Side-chain requirements of a minibinder directed at a bacterial lactoylglutathione lyase-like protein

A tryptophan on a strand near the amino terminus was the most distinctive residue of the binding site on the target, a putative enzyme-like lactoylglutathione lyase from bacteria. A 94-residue minibinder met this site with two helices. All structures were predicted, and changes in binding were judged from them by a computational model, with nothing measured.

Target sequence: MSSIIWADIPVKDLERAMHFYSKVLDVQFRHRSSDSPIAVFEHRPGQVSACLFTSEHEQPSREGIIVYWNVEGRLKAAEALVPGCGGTILRGTHAIEPFGYRSVVLDSEGNRLALHSQAL

Starting binder sequence: SLDGLSPEEEAYLRSRASEVFARHGTALEFAIEDYGEEVENGEGEEARENLRLMAEDINFHANVLKAHWPFLSPEQRRRIEELLRRFEEYAAQV

Computed backbone of the complex, before any changes:
């Protein structure tokens, strides 16, 4: 059982953020409606998951915690999608041996995150 | 309202609680929907394990909401109670 259970990810534009994560992470969301202030990542029972949310109180940040997102086997392809989906590559794919490879990016909203794969 | 809070402090906490409700109330509803589908369609040991894990997910979101209970509106509280009653009805079939 993971010590991390859930992540709340503040965004400025929900649809723009959903597009970024859908394309870059190749994931799906459960989304109630176009007016909903949140989108929940599809996940398996008991899996650590997250939501994207808009807020009066929380803002995207390029500082602080770095979440490593799983893009196993497709790190370079995922990284390549980042600029076209409104994100920014801060540090391109590099080794973090023995833990594989990562790319450090900003999402479309300005949140910093890592894309991770053990193998390229 | 709670003793010792200024009107501004109370308004801030209620605004934050409403955002928690939007996030975890929605996630709770989705988790209960998934639980119900597993009750209706799942088979065997895999289904029992999934139900156990989904119940843990449901409890997590419920506990987050309960931590904010004093600052939720009566309407928000009623919605959470309705969702939890639905969960209990599904769970009773297991």
């Amino acid at each position: 059982m993971s010590s991390i259970i859930w992540a709340d990810i503040p965004v400025k534009d929900l649809e723009r953020a959903m597009h970024f994560y859908s394309k870059v992470l190749d994931v799906q969301f459960r989304h109630r409606s176009s007016d909903s202030p949140i989108a929940v990542f599809e996940h398996r029972p008991g899996q650590v998951s997250a939501c994207l949310f808009t807020s009066e109180h929380e803002q995207p940040s390029r500082e602080g915690i770095i979440v490593y997102w799983n893009v196993e086997g497709r790190l370079k392809a995922a990284e390549a999608l980042v600029p076209g989906c409104g994100g920014t590559i801060l540090r391109g794919t590099h080794a973090i041996e023995p833990f594989g490879y990562r790319s450090v990016v900003l999402d479309s909203e300005g949140n910093r995150l890592a894309l991770h794969s053990q193998a390229l | 309202s709670l003793d010792g809070l200024s009107p501004e402090e109370e308004a801030y906490l209620r605004s934050r609680a409403s955002e928690v409700f939007a996030r975890h109330g929605t996630a709770l509803e989705f988790a209960i929907e998934d639980y119900g589908e597993e009750v209706e369609n799942g088979e065997g040991e895999e289904a029992r394990e999934n139900l156990r894990l989904m119940a843990e997910d449901i409890n997590f979101h419920a506990n987050v909401l309960k931590a904010h209970w004093p600052f939720l509106s009566p309407e928000q509280r009623r919605r959470i109670e309705e969702l939890l009653r639905r969960f209990e009805e599904y769970a009773a079939q297991v």

Both helices touched the tryptophan, target Trp6. The first also ran from the target's Ser55–Glu58 loop across the strands to Arg30, while the second lay against target Pro45 and Gly46. Each round altered the best design so far, called the baseline, and was compared with it.

(1) E19F replaced binder Glu19, which hydrogen-bonded to target Ser55 and the backbone of Glu56. The substitution was predicted to be strongly unfavorable for binding. Phe19 rested against Ser55 without those bonds, and binder Tyr12, Ser15 and Arg16 lost their contacts with target His57. The glutamate had probably held this loop against the first helix.

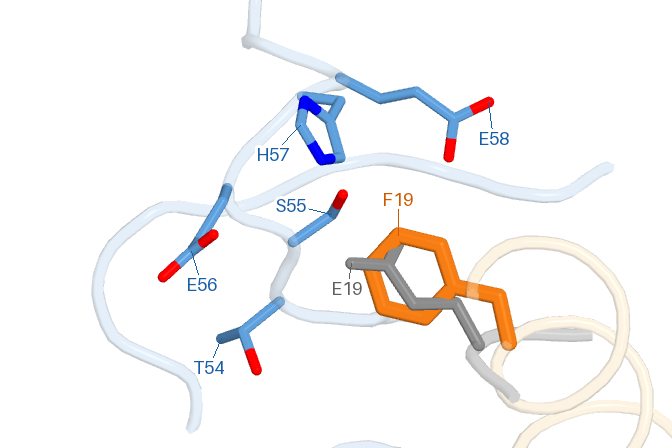
E19F beside target Ser55, Glu56 and His57, with the old side chain in gray, the new one in orange and target residues in blue. These views use one predicted model apiece and draw its polar contacts as dashes; the text follows the consensus of the predictions, so the two can differ.

(2) E19L exchanged the same hydrogen-bonding glutamate for an aliphatic residue. According to the prediction, it made the binder much worse at holding the target. Leu19 only grazed target Ser55 and Glu58, and packing against target His57 was again lost, suggesting that nonpolar bulk could not replace the hydrogen bonds.

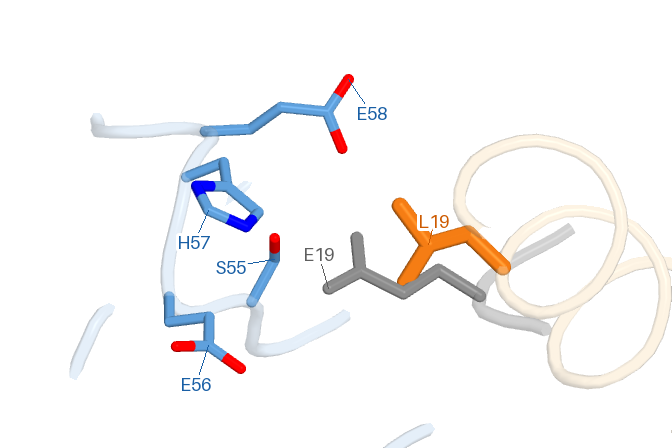
E19L beside the target loop from Ser55 to Glu58.

(3) E29D shortened binder Glu29, a first-helix residue with no consistent target contact. Predicted affinity stayed about level with the baseline, which was kept. Aspartate found no lasting partner either, so there was apparently little to gain or lose.

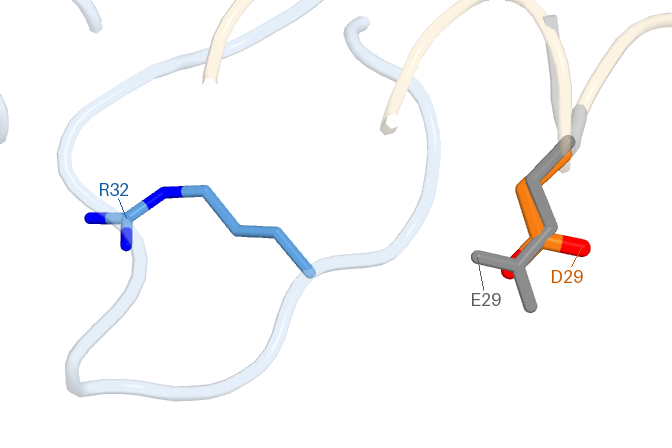
E29D with target Arg32.

(4) H24F put phenylalanine in place of binder His24, which lay against target Trp6. In the baseline, it shifted computed binding sharply for the worse. The complex could not be modelled reliably, so no contacts were available to explain the loss.

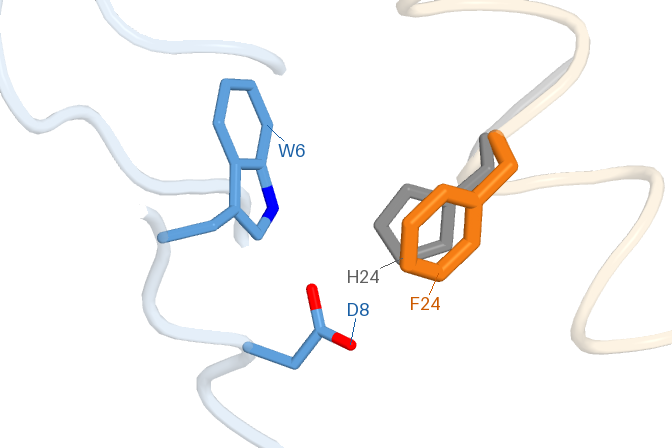
H24F with target Trp6 and Asp8.

(5) S15Q+A22T changed binder Ser15, hydrogen-bonded to target His57, and binder Ala22, which brushed target Pro37 and Ile38. Carrying both, the binder was predicted to be weaker than the baseline. Gln15 touched His57 without bonding to it, and Thr22 met Pro37. Binder Tyr12 left His57, and binder Glu19 lost its bond to the target backbone. A disturbed loop was a plausible cause, although neither substitution was tested alone.

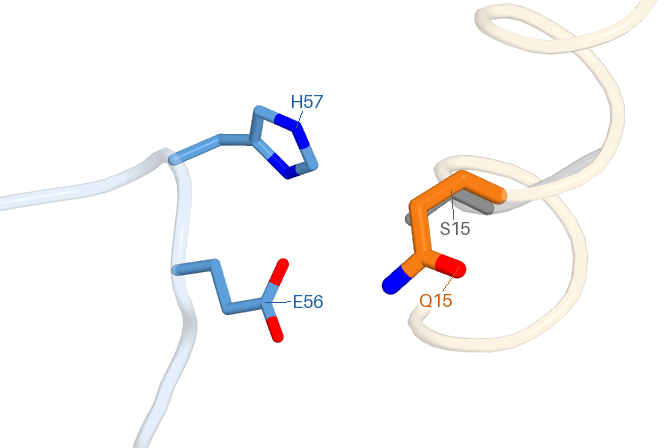
S15Q with target Glu56 and His57.

(6) D57E lengthened binder Asp57 on the second helix, where it hydrogen-bonded to the backbone of target Gly46. Given this substitution, the model expected improved binding, and the variant became the baseline. Glu57 instead hydrogen-bonded to target His43 and lay against it. The extra methylene probably brought the carboxylate within reach of the imidazole ring.

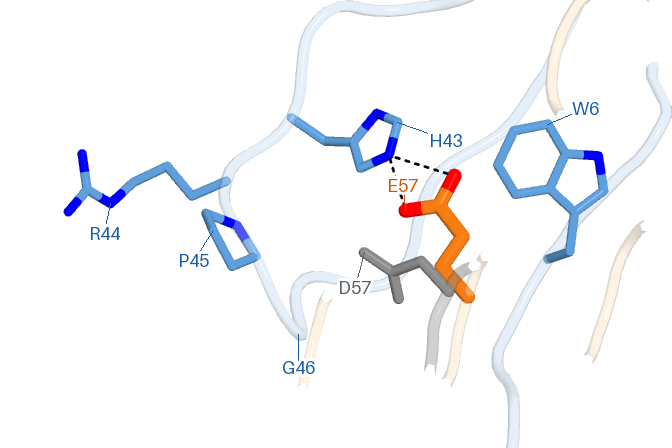
D57E among target Trp6, His43, Pro45 and Gly46.

(7) R23V removed binder Arg23, which formed a salt bridge with target Asp8 and lay over Cys51 and Phe53. It was predicted to be roughly neutral for binding and was not adopted. Val23 contacted target Ile38 and Phe53, and this nonpolar packing may have offset the lost ion pair.

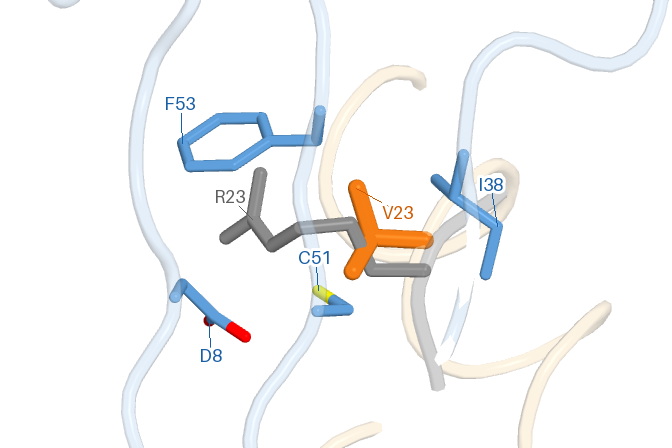
R23V with target Asp8, Ile38, Cys51 and Phe53.

(8) F30W+N50Q enlarged binder Phe30, which rested on target Arg30 and Val40, and binder Asn50, which touched target Pro45. According to the prediction, the pair made the binder worse at holding the target. Trp30 added a backbone hydrogen bond with Arg30 and spread to target Arg32, Ser36 and Ile38, while Gln50 stayed on Pro45. However, binder Arg23 left target Cys51, and binder Ala27 left target Trp6. Added bulk at either position may have displaced the binder.

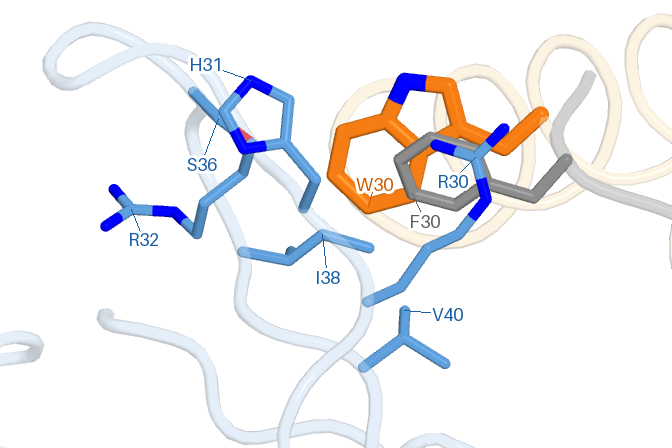
F30W among target Arg30, Arg32, Ile38 and Val40.

(9) A22V+E57Q altered binder Ala22, at the edge of target Pro37 and Ile38, and binder Glu57, the partner of target His43. Computed affinity was essentially retained, and the baseline stood. Val22 settled on Pro37, and Gln57 kept the His43 hydrogen bond. Reach may therefore have mattered more than charge at binder position 57, although the valine could have masked a cost.

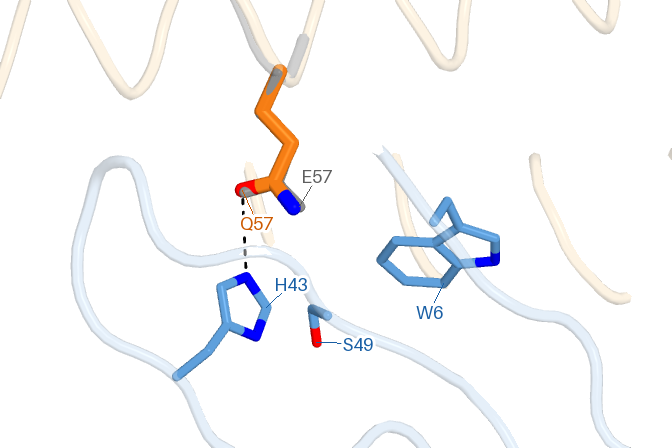
E57Q with target Trp6, His43 and Ser49.

(10) E33H+N50I replaced binder Glu33, salt-bridged to target Arg30, and binder Asn50, which lay on target Pro45. Placed in the baseline, the pair shifted modelled binding very unfavorably. Neither new residue held a stable contact with the target. Each helix had lost an attachment, and their shares of the penalty could not be separated.

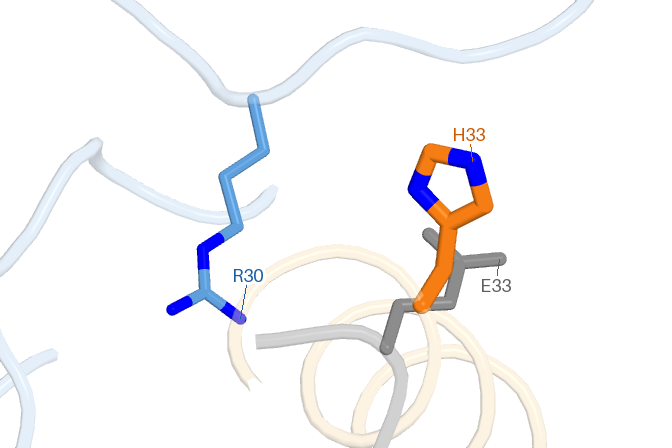
E33H with target Arg30.

(11) E19R+F30L reversed the charge of binder Glu19, bonded to target Ser55 and Glu56, and trimmed binder Phe30, which covered target Arg30 and Val40. With these substitutions, the binder was expected to be far weaker than the baseline. Leu30 kept the same partners. Arg19 hydrogen-bonded to target His57 and paired with Glu58, but binder Tyr12 and Arg16 lost their hold on that loop, so the new contacts seemed to come at the expense of existing ones.

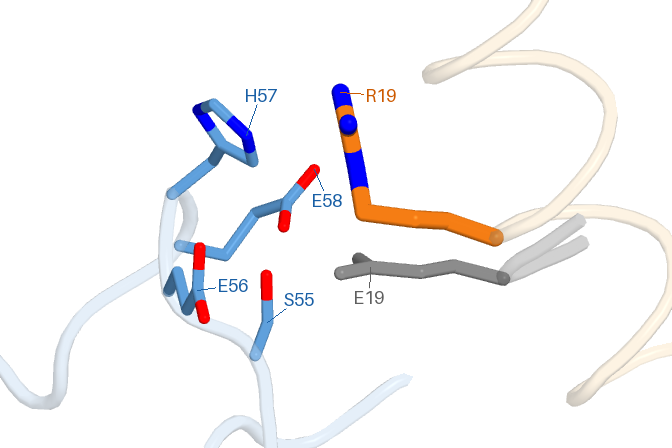
E19R beside target Ser55, Glu56, His57 and Glu58.

(12) A22E+R23T changed binder Ala22, in light contact with target Pro37 and Ile38, and binder Arg23, which engaged target Asp8, Cys51 and Phe53. Given both, the model expected largely unaltered binding, and neither was carried forward. Glu22 lay on Pro37 and Thr23 on Ile38 and Phe53, while binder Glu29 and Glu33 gained salt bridges to target Arg32. The ion pair with Asp8 again appeared replaceable.

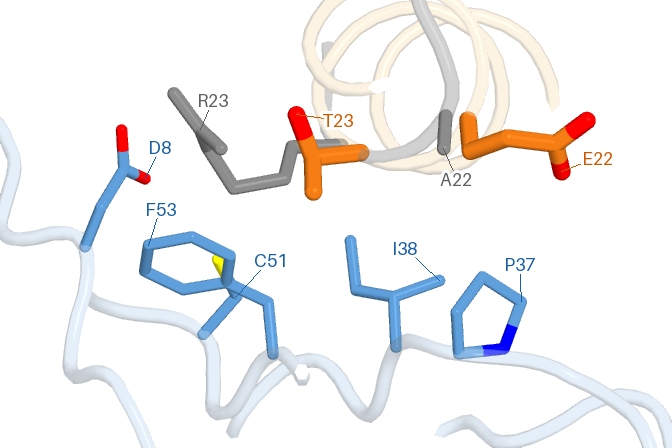
A22E+R23T with target Asp8, Pro37, Ile38 and Phe53.

(13) E19L+E57L put leucines in place of binder Glu19, bonded to target Ser55 and Glu56, and binder Glu57, bonded to target His43. The combination was predicted to be highly unfavorable for binding. Leu19 scarcely reached the loop, while Leu57 sat against target Trp6 and His43 without a hydrogen bond. Judging from round 2, E19L alone could have accounted for the loss.

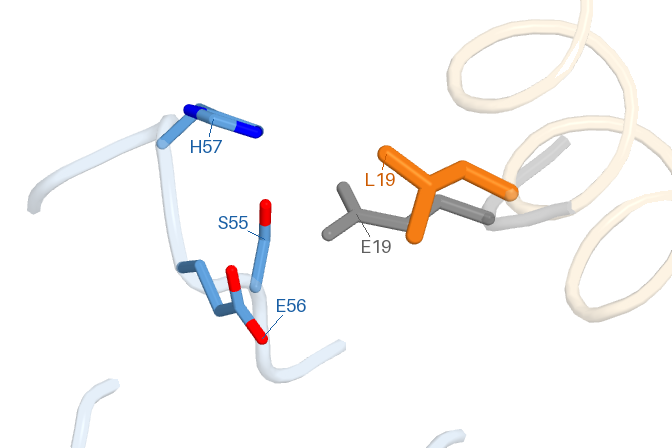
E19L with target Ser55, Glu56 and His57.

(14) S15E+A22E introduced acids at binder Ser15, hydrogen-bonded to target His57, and at binder Ala22, which skimmed target Pro37 and Ile38. By the prediction, the binder became worse at holding the target. Glu22 met Pro37, and Glu15 still bonded to His57 but sat near target Glu56, while binder Glu19 lost its bond to that residue's backbone. Since the same bond failed in round 5, a longer residue at position 15 may have crowded the loop, here with charge repulsion added.

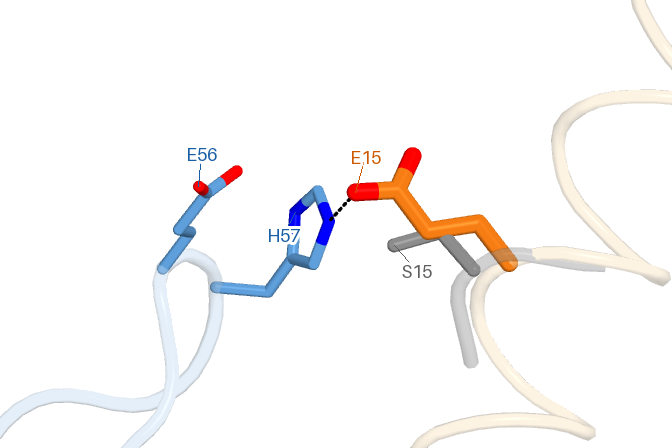
S15E with target Glu56 and His57.

(15) R16N replaced binder Arg16, which lay against target His57 and formed a salt bridge with Glu58. Predicted affinity remained close to that of the baseline, which was retained. Asn16 made only glancing contact with His57. The salt bridge was perhaps worth little, or was offset by new contacts of binder Glu29 and Phe30 with target Arg32.

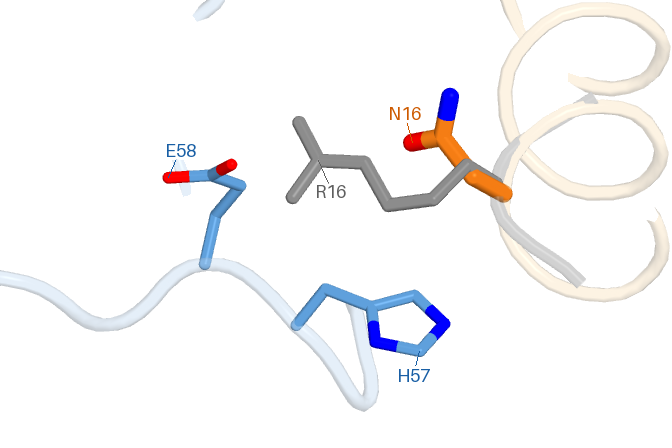
R16N with target His57 and Glu58.

(16) H24K substituted lysine for binder His24, which in this baseline only brushed target Trp6 and Asp8. It shifted computed binding unfavorably. Lys24 formed a salt bridge with Asp8, but binder Ala27 lost contact with Trp6. Together with round 4, this suggested that a compact polar ring suited the position better than a nonpolar ring or a long charged chain.

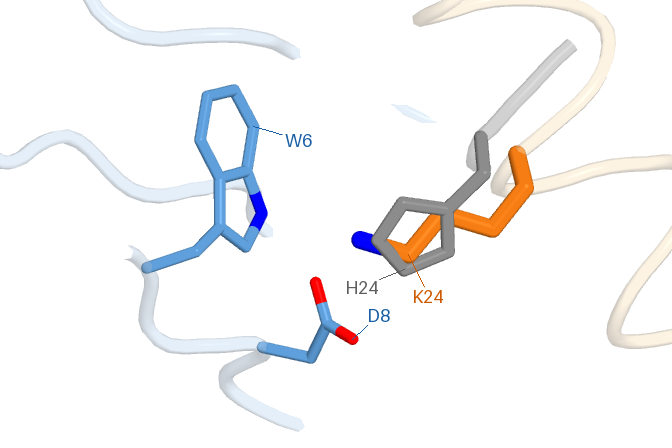
H24K with target Trp6 and Asp8.

(17) Y12D+A22L changed binder Tyr12, which rested on target His57, and binder Ala22, which hardly reached target Pro37 and Ile38. Carrying the pair, the binder was predicted to be stronger, and it became the baseline. Leu22 fitted against Ile38, whereas Asp12 retained little contact with His57. Binder Glu19 now lay against His57, and binder Glu29 and Phe30 engaged target Arg32. Better hydrophobic coverage of Ile38 was a plausible contributor, but neither substitution was isolated.

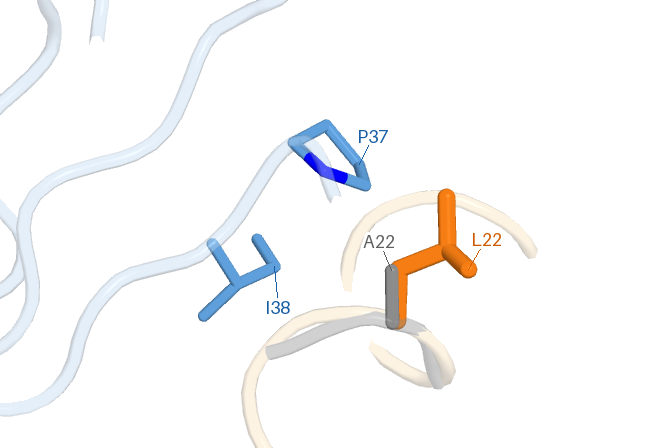
A22L with target Pro37 and Ile38.

(18) R23L+D34E altered binder Arg23, which paired with target Asp8 and covered Ile38, Cys51 and Phe53, and binder Asp34, salt-bridged to target Arg30. Given these substitutions, the model expected diminished binding. Leu23 kept the packing without the ion pair, and Glu34 still paired with Arg30, but binder His24 and Ala27 left target Trp6 and binder Glu29 lost target Arg32. Because valine and threonine had been tolerated at position 23, a shift of the helix seemed a likelier cause than the missing charge alone.

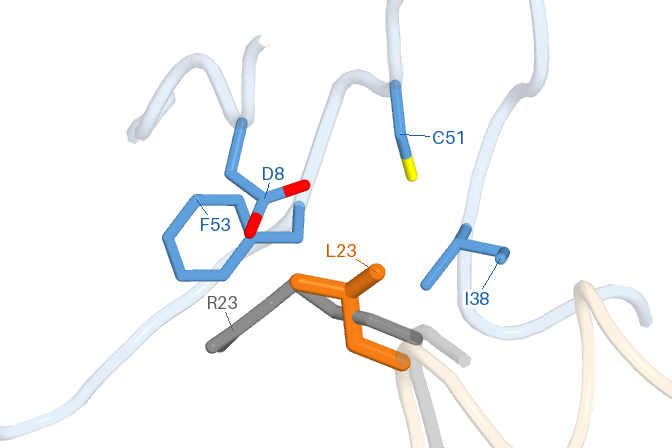
R23L with target Asp8, Ile38, Cys51 and Phe53.

The best design overall was that of round 17, carrying Y12D+A22L+D57E. Its interface was modelled with confidence, and its predicted binding was far better than that of the starting binder.

Final binder sequence: SLDGLSPEEEADLRSRASEVFLRHGTALEFAIEDYGEEVENGEGEEARENLRLMAEEINFHANVLKAHWPFLSPEQRRRIEELLRRFEEYAAQV

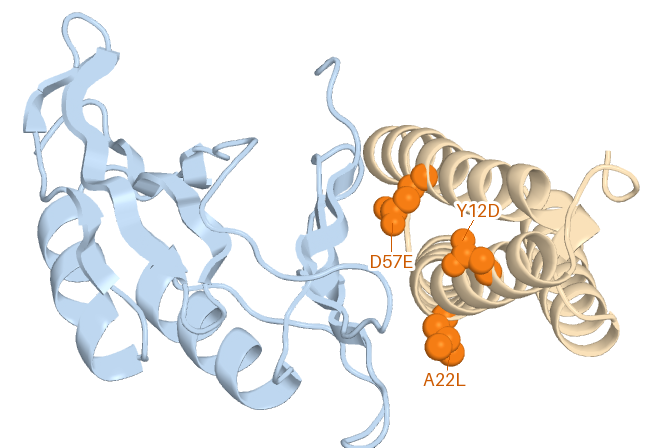
The final complex, with the target in pale blue, the binder in pale orange and side chains that differ from the start as orange spheres.

On the binder, the predictions most clearly favored glutamate at position 19, hydrogen-bonded to target Ser55 and the Glu56 backbone, and histidine at position 24, beside target Trp6 and Asp8. They also favored a polar side chain at binder position 57 long enough to reach target His43. With less certainty, since the evidence came from paired substitutions, they supported binder Leu22 against target Ile38, a small Ser15 by target His57, Phe30 and Glu33 at target Arg30 and Arg32, and Asn50 on target Pro45. Binder Arg16 and Arg23 each tolerated a smaller, uncharged replacement.

The predictions disfavored nonpolar or basic residues at binder position 19, phenylalanine or lysine at 24, and probably longer side chains at 15. New contacts were no guarantee of better computed binding, particularly when they came with a looser hold on target Trp6 or the Ser55–Glu58 loop.